Q: Which surface of the target does this nanobody cover? The target is a bacterial RNA 2',3'-cyclic phosphodiesterase.

Target sequence: MRLFIAVEIPEDVKEELGKTMEALKRKVSSVKWVEKENFHITLRFIGEVQEDKLPVIEGVIDEVSSKFSPFDIELKGVGNFPYVIWIGIDKGKEILSDISYSIEGPLIKAGFPPADKLFSPHITLGRVKKRIENFQGVDFGPLSFRADSITLMQSQLFSSGPVYTPLKISPFKKI

Starting nanobody: QVQLQESGGGLVQAGGSLRLSCAASGNISIIYAMGWYRQAPGKEREFVAAILRIGIIFYADSVKGRFTISRDNAKNTVYLQMNSLKPEDTAVYYCASGFGIYWGQGTQVTVSS

Computed backbone of the complex, before any changes:
Amino acid sequence: MRLFIAVEIPEDVKEELGKTMEALKRKVSSVKWVEKENFHITLRFIGEVQEDKLPVIEGVIDEVSSKFSPFDIELKGVGNFPYVIWIGIDKGKEILSDISYSIEGPLIKAGFPPADKLFSPHITLGRVKKRIENFQGVDFGPLSFRADSITLMQSQLFSSGPVYTPLKISPFKKI
Amino acid sequence: QVQLQESGGGLVQAGGSLRLSCAASGNISIIYAMGWYRQAPGKEREFVAAILRIGIIFYADSVKGRFTISRDNAKNTVYLQMNSLKPEDTAVYYCASGFGIYWGQGTQVTVSS
């Protein structure tokens, strides 16, 4: 099973992200764009996992989610990494980072490979094969929503593209 | 640019104590998770302890109860208090951020019988 841990995006926010992505399609070419329904904030990519390890991962996200409260995320700006076009996170990025590293420790102890990069919270809009040199973005946001859970997602690749299925939703503990 | 600077290593007799320090500077993202690894001669580098910005702490089973990790967030500094030291604790101790994304230069700890 191909797995990752994420914060899900509300449908009305996905619609606004989709409008921004359509505007970007007029400005940049040779991009593999993310399907609107697939927008999310990745907390930890896990990769290919055998089913007998699923209870371990579920236990980690339950333990981590119990230590955090619901919080607001503010999306703002369009930017890029060398091979990724993304929407930036202004408010809530420090809390997202704390959650991501709270997940990392227990996963490494359970024998999962460590992450190879520092956590940098964002929403991926698209990916490219050639390094981005002259990115001209559009404006986005600010646009806010409340994060109230962590979701374990399964990624399945079909001929129509990737489909993400929630396997477990672990709510943040209310203070 | 990320920099991790260890200090506090040295020679100590078995049963003794040492305190390691690691000062971090550069990219603010390095402060979310900081910790210690060690590498004995002829062995692979192994996890010792980590502390998150929010105070969550992890220890390797081999050091639990003898070592204490702490941090001073105002100074971006992490400490490892090592008590009841054993010859088996002899290693180069490395400060790390992000569970091994960035590394310090290492400090030698030698525990004599």
């Amino acid at each position: 099973m191909r797995l990752f841990i994420a914060v899900e995006i509300p449908e009305d926010v996905k619609e606004e992200l989709g409008k921004t992505m359509e505007a970007l399609k007029r400005k940049v070419s040779s991009v593999k764009w993310v399907e609107k329904e697939n927008f999310h904030i990745t907390l930890r990519f896990i990769g290919e996992v055998q089913e007998d390890k699923l209870p371990v991962i579920e236990g980690v996200i339950d333990e981590v989610s119990s230590k955090f409260s619901p919080f607001d995320i503010e999306l703002k700006g369009v930017g890029n990494f060398p091979y990724v076009i993304w929407i930036g996170i202004d408010k809530g990025k420090e809390i997202l980072s704390d959650i991501s590293y709270s997940i990392e420790g227990p996963l490494i102890k359970a024998g999962f490979p460590p992450a190879d990069k520092l956590f940098s919270p964002h929403i991926t809009l698209g990916r490219v094969k050639k390094r981005i040199e002259n990115f001209q973005g559009v404006d986005f946001g600010p646009l806010s929503f409340r994060a109230d859970s962590i979701t374990l997602m399964q990624s399945q690749l079909f001929s129509s593209g990737p489909v993400y299925t929630p396997l477990k939703i672990s709510p943040f503990k209310k203070i | 640019q990320v920099q991790l600077q260890e200090s506090g290593g040295g020679l100590v007799q078995a049963g003794g104590s040492l305190r390691l320090s690691c000062a971090a500077s550069g990219n603010i993202s390095i402060i979310y998770a900081m910790g210690w690894y060690r590498q004995a001669p002829g062995k692979e580098r192994e996890f010792v302890a980590a502390i998150l910005r929010i105070g969550i702490i992890f220890y390797a089973d081999s050091v639990k109860g003898r070592f204490t990790i702490s941090r001073d967030n105002a100074k971006n500094t992490v400490y490892l208090q090592m008590n009841s030291l054993k010859p088996e604790d002899t290693a180069v101790y490395y400060c790390a951020s992000g569970f091994g994304i960035y590394w310090g230069q290492g400090t030698q700890v030698t525990v004599s019988s």

A: It covers a mostly helical face running from target Glu94 to Lys109, along with Lys67, Phe68 and the loop around Leu118. Every structure and outcome here is a prediction from modeled complexes, not a measurement. Numbering is sequential along each chain and follows no antibody scheme.

Q: What does Arg53Tyr/Ile56Trp do in the binder's CDR2?

A: Predicted binding is far weaker than for the starting design. Originally, Arg53 forms a salt bridge with target Asp98 and Ile56 rests against target Lys67. The variant has no reliable placement, so lost charge and added bulk are both possible causes.

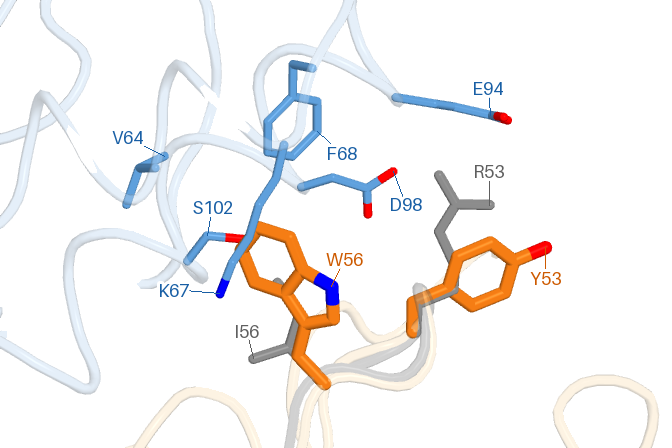
Arg53Tyr/Ile56Trp overlaid on the earlier pose near target Lys67 and Asp98, with old side chains gray, new ones orange and target residues blue. Each close-up shows one of several predicted models, with close polar atoms joined by dashes; the text goes by what most predictions agree on, which may be fewer bonds.

Q: And Phe99Leu, in CDR3?

A: It is a much poorer predicted binder. Phe99 lies against target Tyr101, Glu104, Gly105 and Ile108, whereas the leucine variant finds no dependable pose. The broad ring probably covers the space over the glycine better.

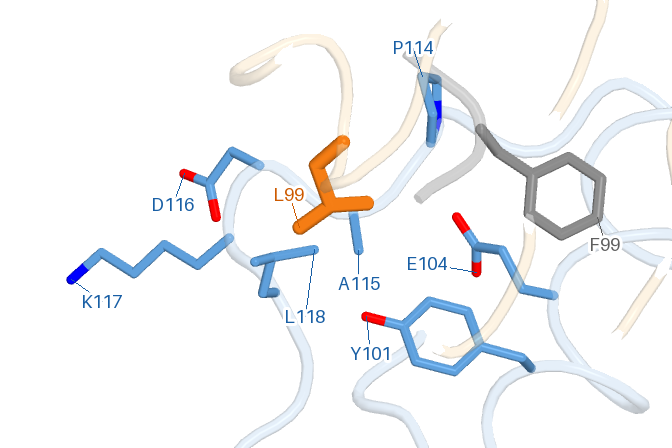
Phe99Leu overlaid on the earlier pose, near target Tyr101 and Glu104.

Q: What about Ser29Tyr/Arg53Thr/Phe99Leu?

A: Predicted binding is again far weaker, with an uncertain pose. Ser29 in CDR1 only grazes target Leu118 and Phe119, but the other mutations remove the salt-bridging arginine and the ring. Phe99Leu alone could account for the drop.

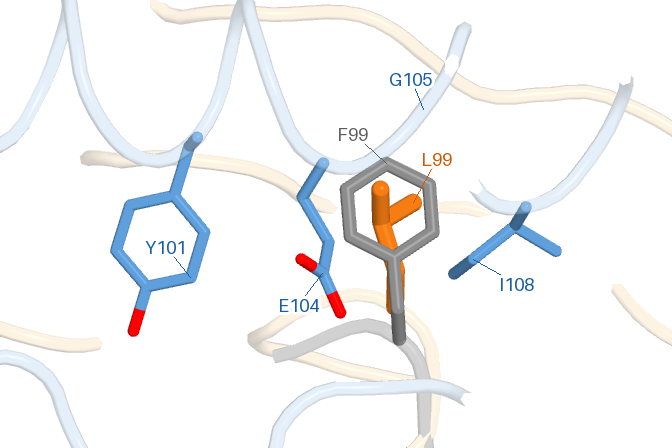
Phe99Leu with target Tyr101, Glu104, Gly105 and Ile108.

Q: How does Phe58Thr/Tyr59Asp fare in CDR2?

A: Predicted binding is stronger, making this the best design so far. Phe58 touches target Gly105 and Pro106, while the smaller Thr58 meets Gly105 and Lys109. Tyr59 hardly reaches that lysine, but Asp59 makes a backbone hydrogen bond to it.

The binder's framework joins in too: Phe47 settles against target Ile108, and Asp61 forms a salt bridge with Lys109. The pair seems to seat this edge more closely, though neither mutation can be credited alone. Both carry forward.

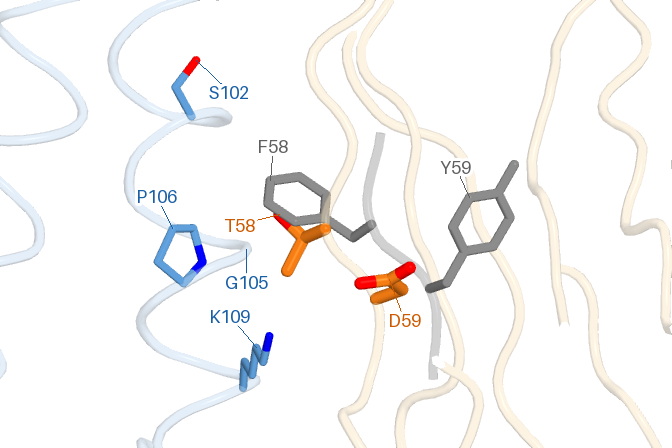
Phe58Thr/Tyr59Asp with target Gly105, Pro106 and Lys109.

Q: What follows from Thr58Ser?

A: The result is a far poorer predicted binder. Serine loses threonine's hold on target Gly105 and Lys109, and binder Phe47 leaves target Ile108. Both residues have a hydroxyl, so threonine's methyl group likely supplies the fit.

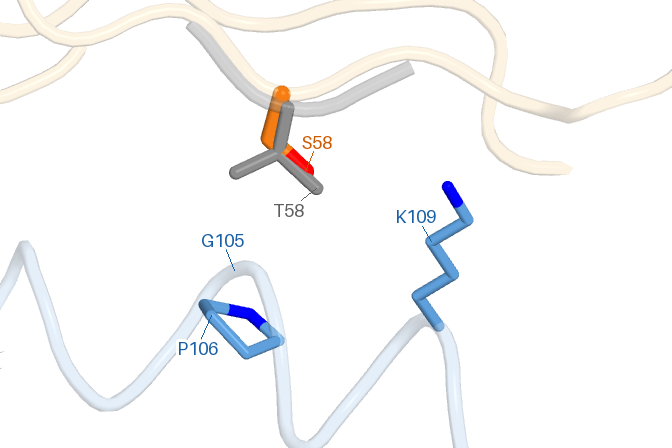
Thr58Ser with target Gly105, Pro106 and Lys109.

Q: And Tyr32Trp, in CDR1?

A: Predicted binding is about the same, so tyrosine stays. Tryptophan keeps its contacts with target Ser97, Asp98 and Tyr101 and adds Glu94. There appears to be room for a larger ring, but little reward.

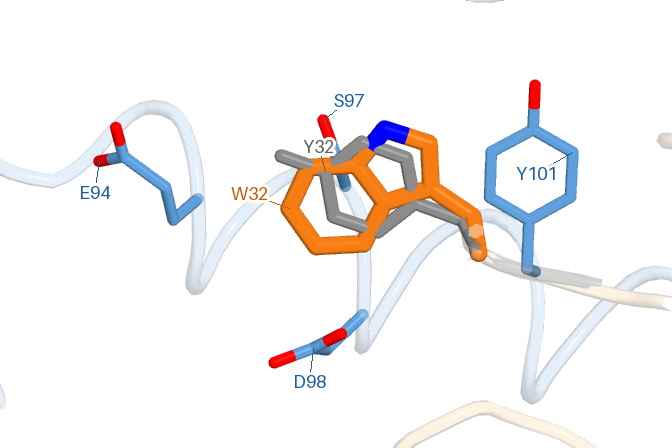
Tyr32Trp with target Glu94, Ser97, Asp98 and Tyr101.

Q: What does Ser29Asn do?

A: It leaves predicted binding essentially unchanged and is not kept. Serine brushes target Leu118, and asparagine brushes Tyr101 as well. Both polar side chains seem too peripheral to matter much.

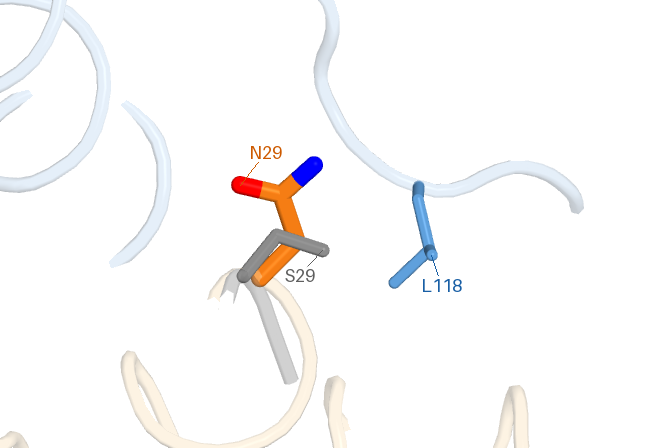
Ser29Asn beside target Leu118.

Q: How about Arg53Lys?

A: Predicted binding becomes much weaker. Arginine pairs with target Asp98, while lysine makes no lasting contact. Positive charge alone is apparently insufficient, and the bridge may need arginine's longer reach and forked hydrogen-bonding tip.

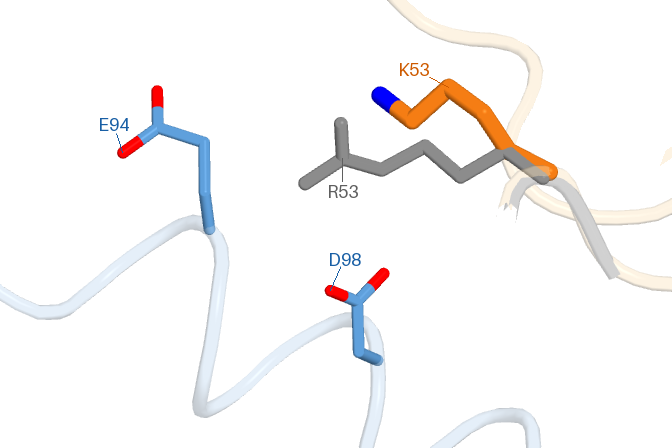
Arg53Lys with target Glu94 and Asp98.

Q: What happens with Thr58Lys?

A: This variant is a much poorer predicted binder and cannot be placed with confidence. Threonine fits against target Gly105 and Lys109, where a long, positive side chain could crowd the helix and repel the target's lysine.

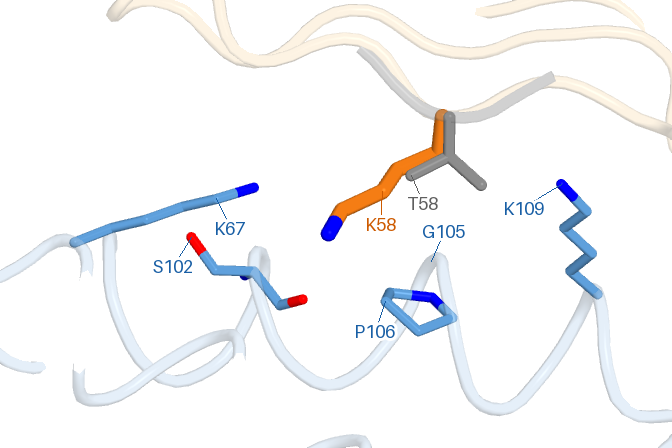
Thr58Lys overlaid on the earlier pose, near target Gly105, Pro106 and Lys109.

Q: And Ala33Trp/Phe99Tyr/Ile101Val?

A: Predicted binding is far weaker. In the best design so far, Ala33 in CDR1 touches target Tyr101, Phe99 covers the helix beside it, and Ile101 in CDR3 meets target Asp116, Lys117 and Leu118. Extra bulk at binder position 33 or 99 may not fit, but without a trustworthy pose the cause stays open.

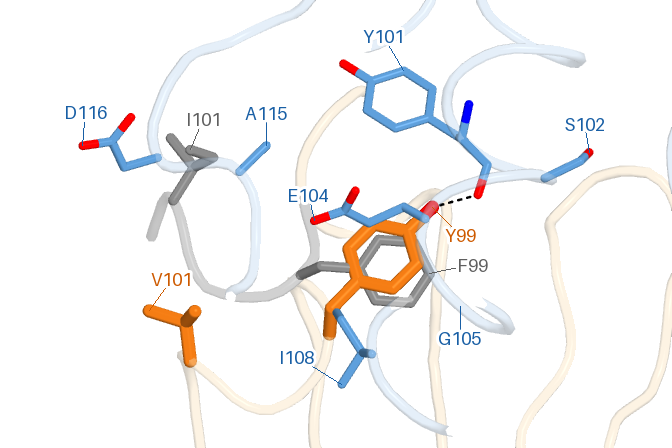
Phe99Tyr/Ile101Val with target Tyr101, Glu104, Ile108 and Asp116.

Q: What does Ile54Val do in CDR2?

A: It makes a far poorer predicted binder. Isoleucine touches target Phe68 and Asp98, while valine, a carbon smaller, keeps only Asp98. Hydrophobic contact with that ring therefore looks important.

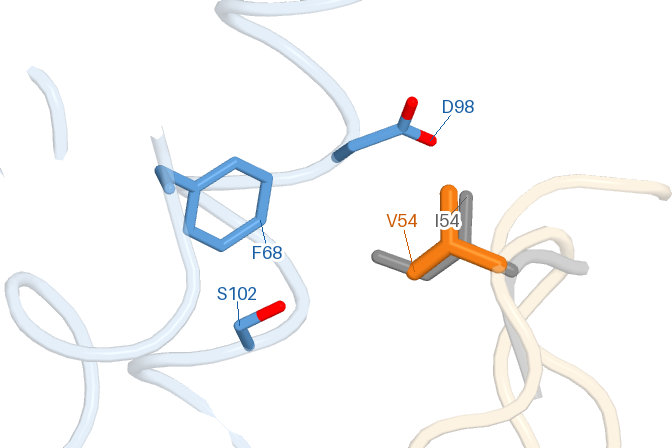
Ile54Val with target Phe68, Asp98 and Ser102.

Q: How does Thr58Ala/Asp59Arg/Gly98Lys fare?

A: Predicted binding is much weaker, and no clear pose emerges. The variant trims the threonine that meets target Gly105 and Lys109, puts a positive residue where Asp59 bonds to Lys109, and adds another where CDR3's Gly98 skims target Tyr101. Lost packing or charge repulsion could contribute, but their effects cannot be separated.

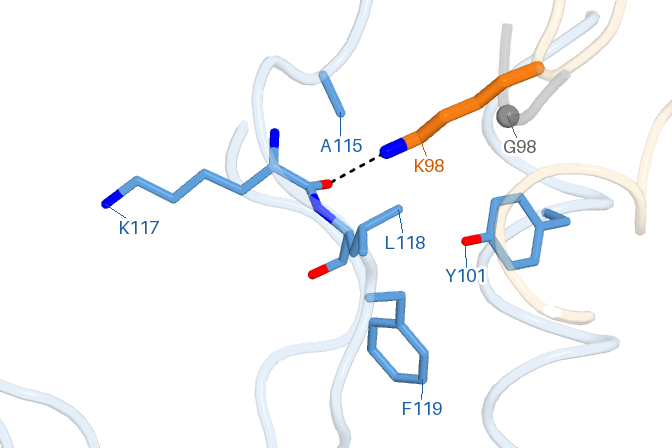
Gly98Lys with target Tyr101, Lys117 and Leu118.

Q: What about Tyr32Asn?

A: It is a better predicted binder and becomes the best design so far. Where tyrosine simply leans on target Ser97 and Asp98, asparagine hydrogen-bonds to both and still touches Tyr101. Binder Arg53 gains a hydrogen bond to the backbone of target Glu94, while binder Tyr102 loses contact with Leu118. The new polar bonds plausibly outweigh that loss.

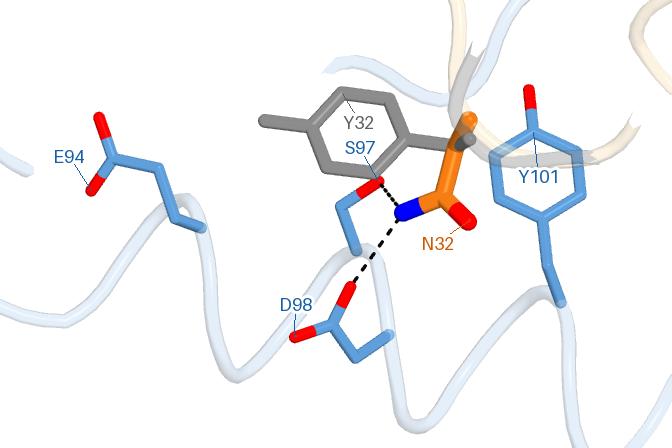
Tyr32Asn with target Glu94, Ser97, Asp98 and Tyr101.

Q: And Asn32Tyr/Gly98Glu/Tyr102His?

A: Predicted binding is stronger still, and all three mutations carry forward. The restored Tyr32 lies across target Glu94, Ser97, Asp98 and Tyr101. Binder Glu98 rests against target Tyr101 and Leu118, where glycine offered almost nothing. His102 in CDR3, like the tyrosine just before it, has no stable contact.

Asparagine's hydrogen bonds disappear, as does Arg53's bond to Glu94, and binder Ile30 and Ala33 lose touch with target Leu118 and Tyr101, respectively. Glu98 may more than compensate by filling a gap, but no variant isolates it.

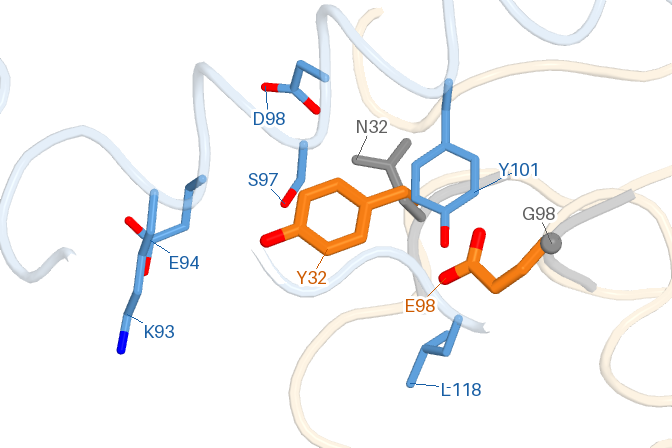
Asn32Tyr/Gly98Glu with target Glu94, Ser97, Asp98, Tyr101 and Leu118.

Q: What does Ile101Val do by itself?

A: Predicted binding holds roughly level, and isoleucine is retained. Valine gives up target Lys117 but keeps Leu118, suggesting that the lysine contact is dispensable.

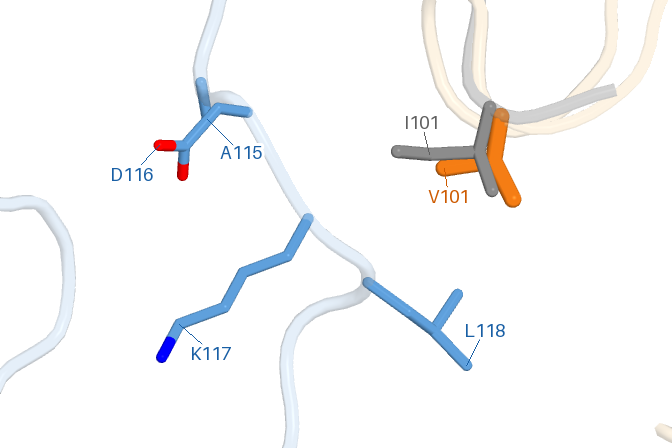
Ile101Val with target Asp116, Lys117 and Leu118.

Q: How about Tyr32Gln?

A: That gives a poorer predicted binder. Glutamine keeps target Tyr101 but loses Glu94, Ser97 and Asp98. It lacks a ring's broad surface and may be too long to place its amide as asparagine does.

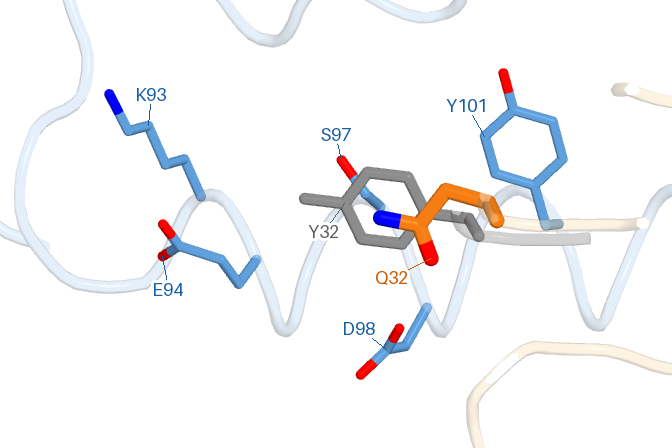
Tyr32Gln with target Glu94, Ser97, Asp98 and Tyr101.

Q: And Tyr32Glu/Arg53Trp/Phe99Ser?

A: Predicted binding is far weaker, with the pose left unresolved. The mutations put a negative charge where Tyr32 meets acidic target Glu94 and Asp98, remove the salt bridge to Asp98, and take away the ring over Gly105. Any of these could hurt.

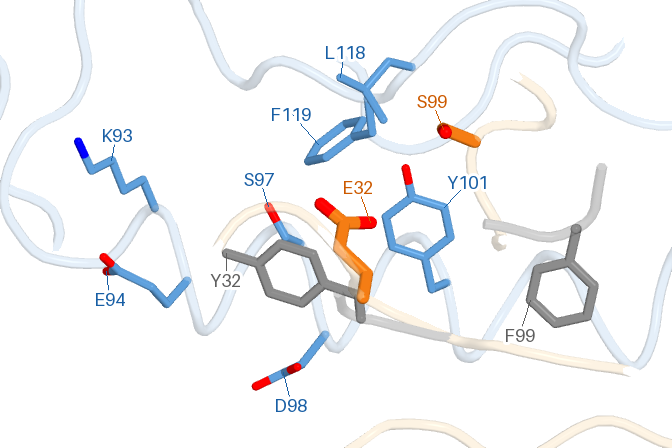
Tyr32Glu/Phe99Ser overlaid on the earlier pose, near target Glu94, Asp98 and Tyr101.

Q: Which design is best overall?

A: It is the starting nanobody with Phe58Thr/Tyr59Asp/Gly98Glu/Tyr102His. Its predicted binding is far stronger than at the start, and its interface is modeled with confidence, although binder Lys64 sits near the like-charged target Lys109.

Final sequence: QVQLQESGGGLVQAGGSLRLSCAASGNISIIYAMGWYRQAPGKEREFVAAILRIGIITDADSVKGRFTISRDNAKNTVYLQMNSLKPEDTAVYYCASEFGIHWGQGTQVTVSS

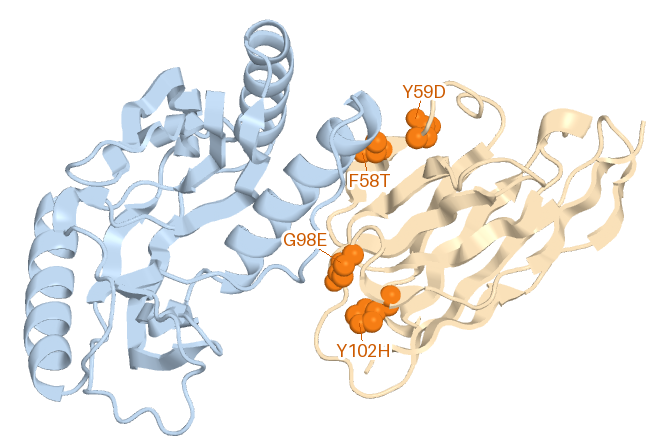
The whole final complex, with the target pale blue, the binder pale orange and side chains that differ from the start as orange spheres.

Q: What does this target want from a binder?

A: The predictions favor arginine at binder position 53 to pair with target Asp98, isoleucine at 54 to reach Phe68, and phenylalanine at 99 to cover the helix around Gly105. Binder position 32 does best when it engages target Ser97 and Asp98 as well as Tyr101, through either an aromatic ring or asparagine's short amide.

Near target Lys109, they favor compact, branched Thr58 together with Asp59, supported by framework Phe47 and Asp61. Target Leu118 is met by a branched hydrophobic residue at binder position 101 and by binder Glu98, whose benefit appears only in combination.

They argue against trimming binder positions 54, 58 or 99, or placing lysine at 53 or 58. On this surface, even a conservative substitution can greatly weaken predicted binding.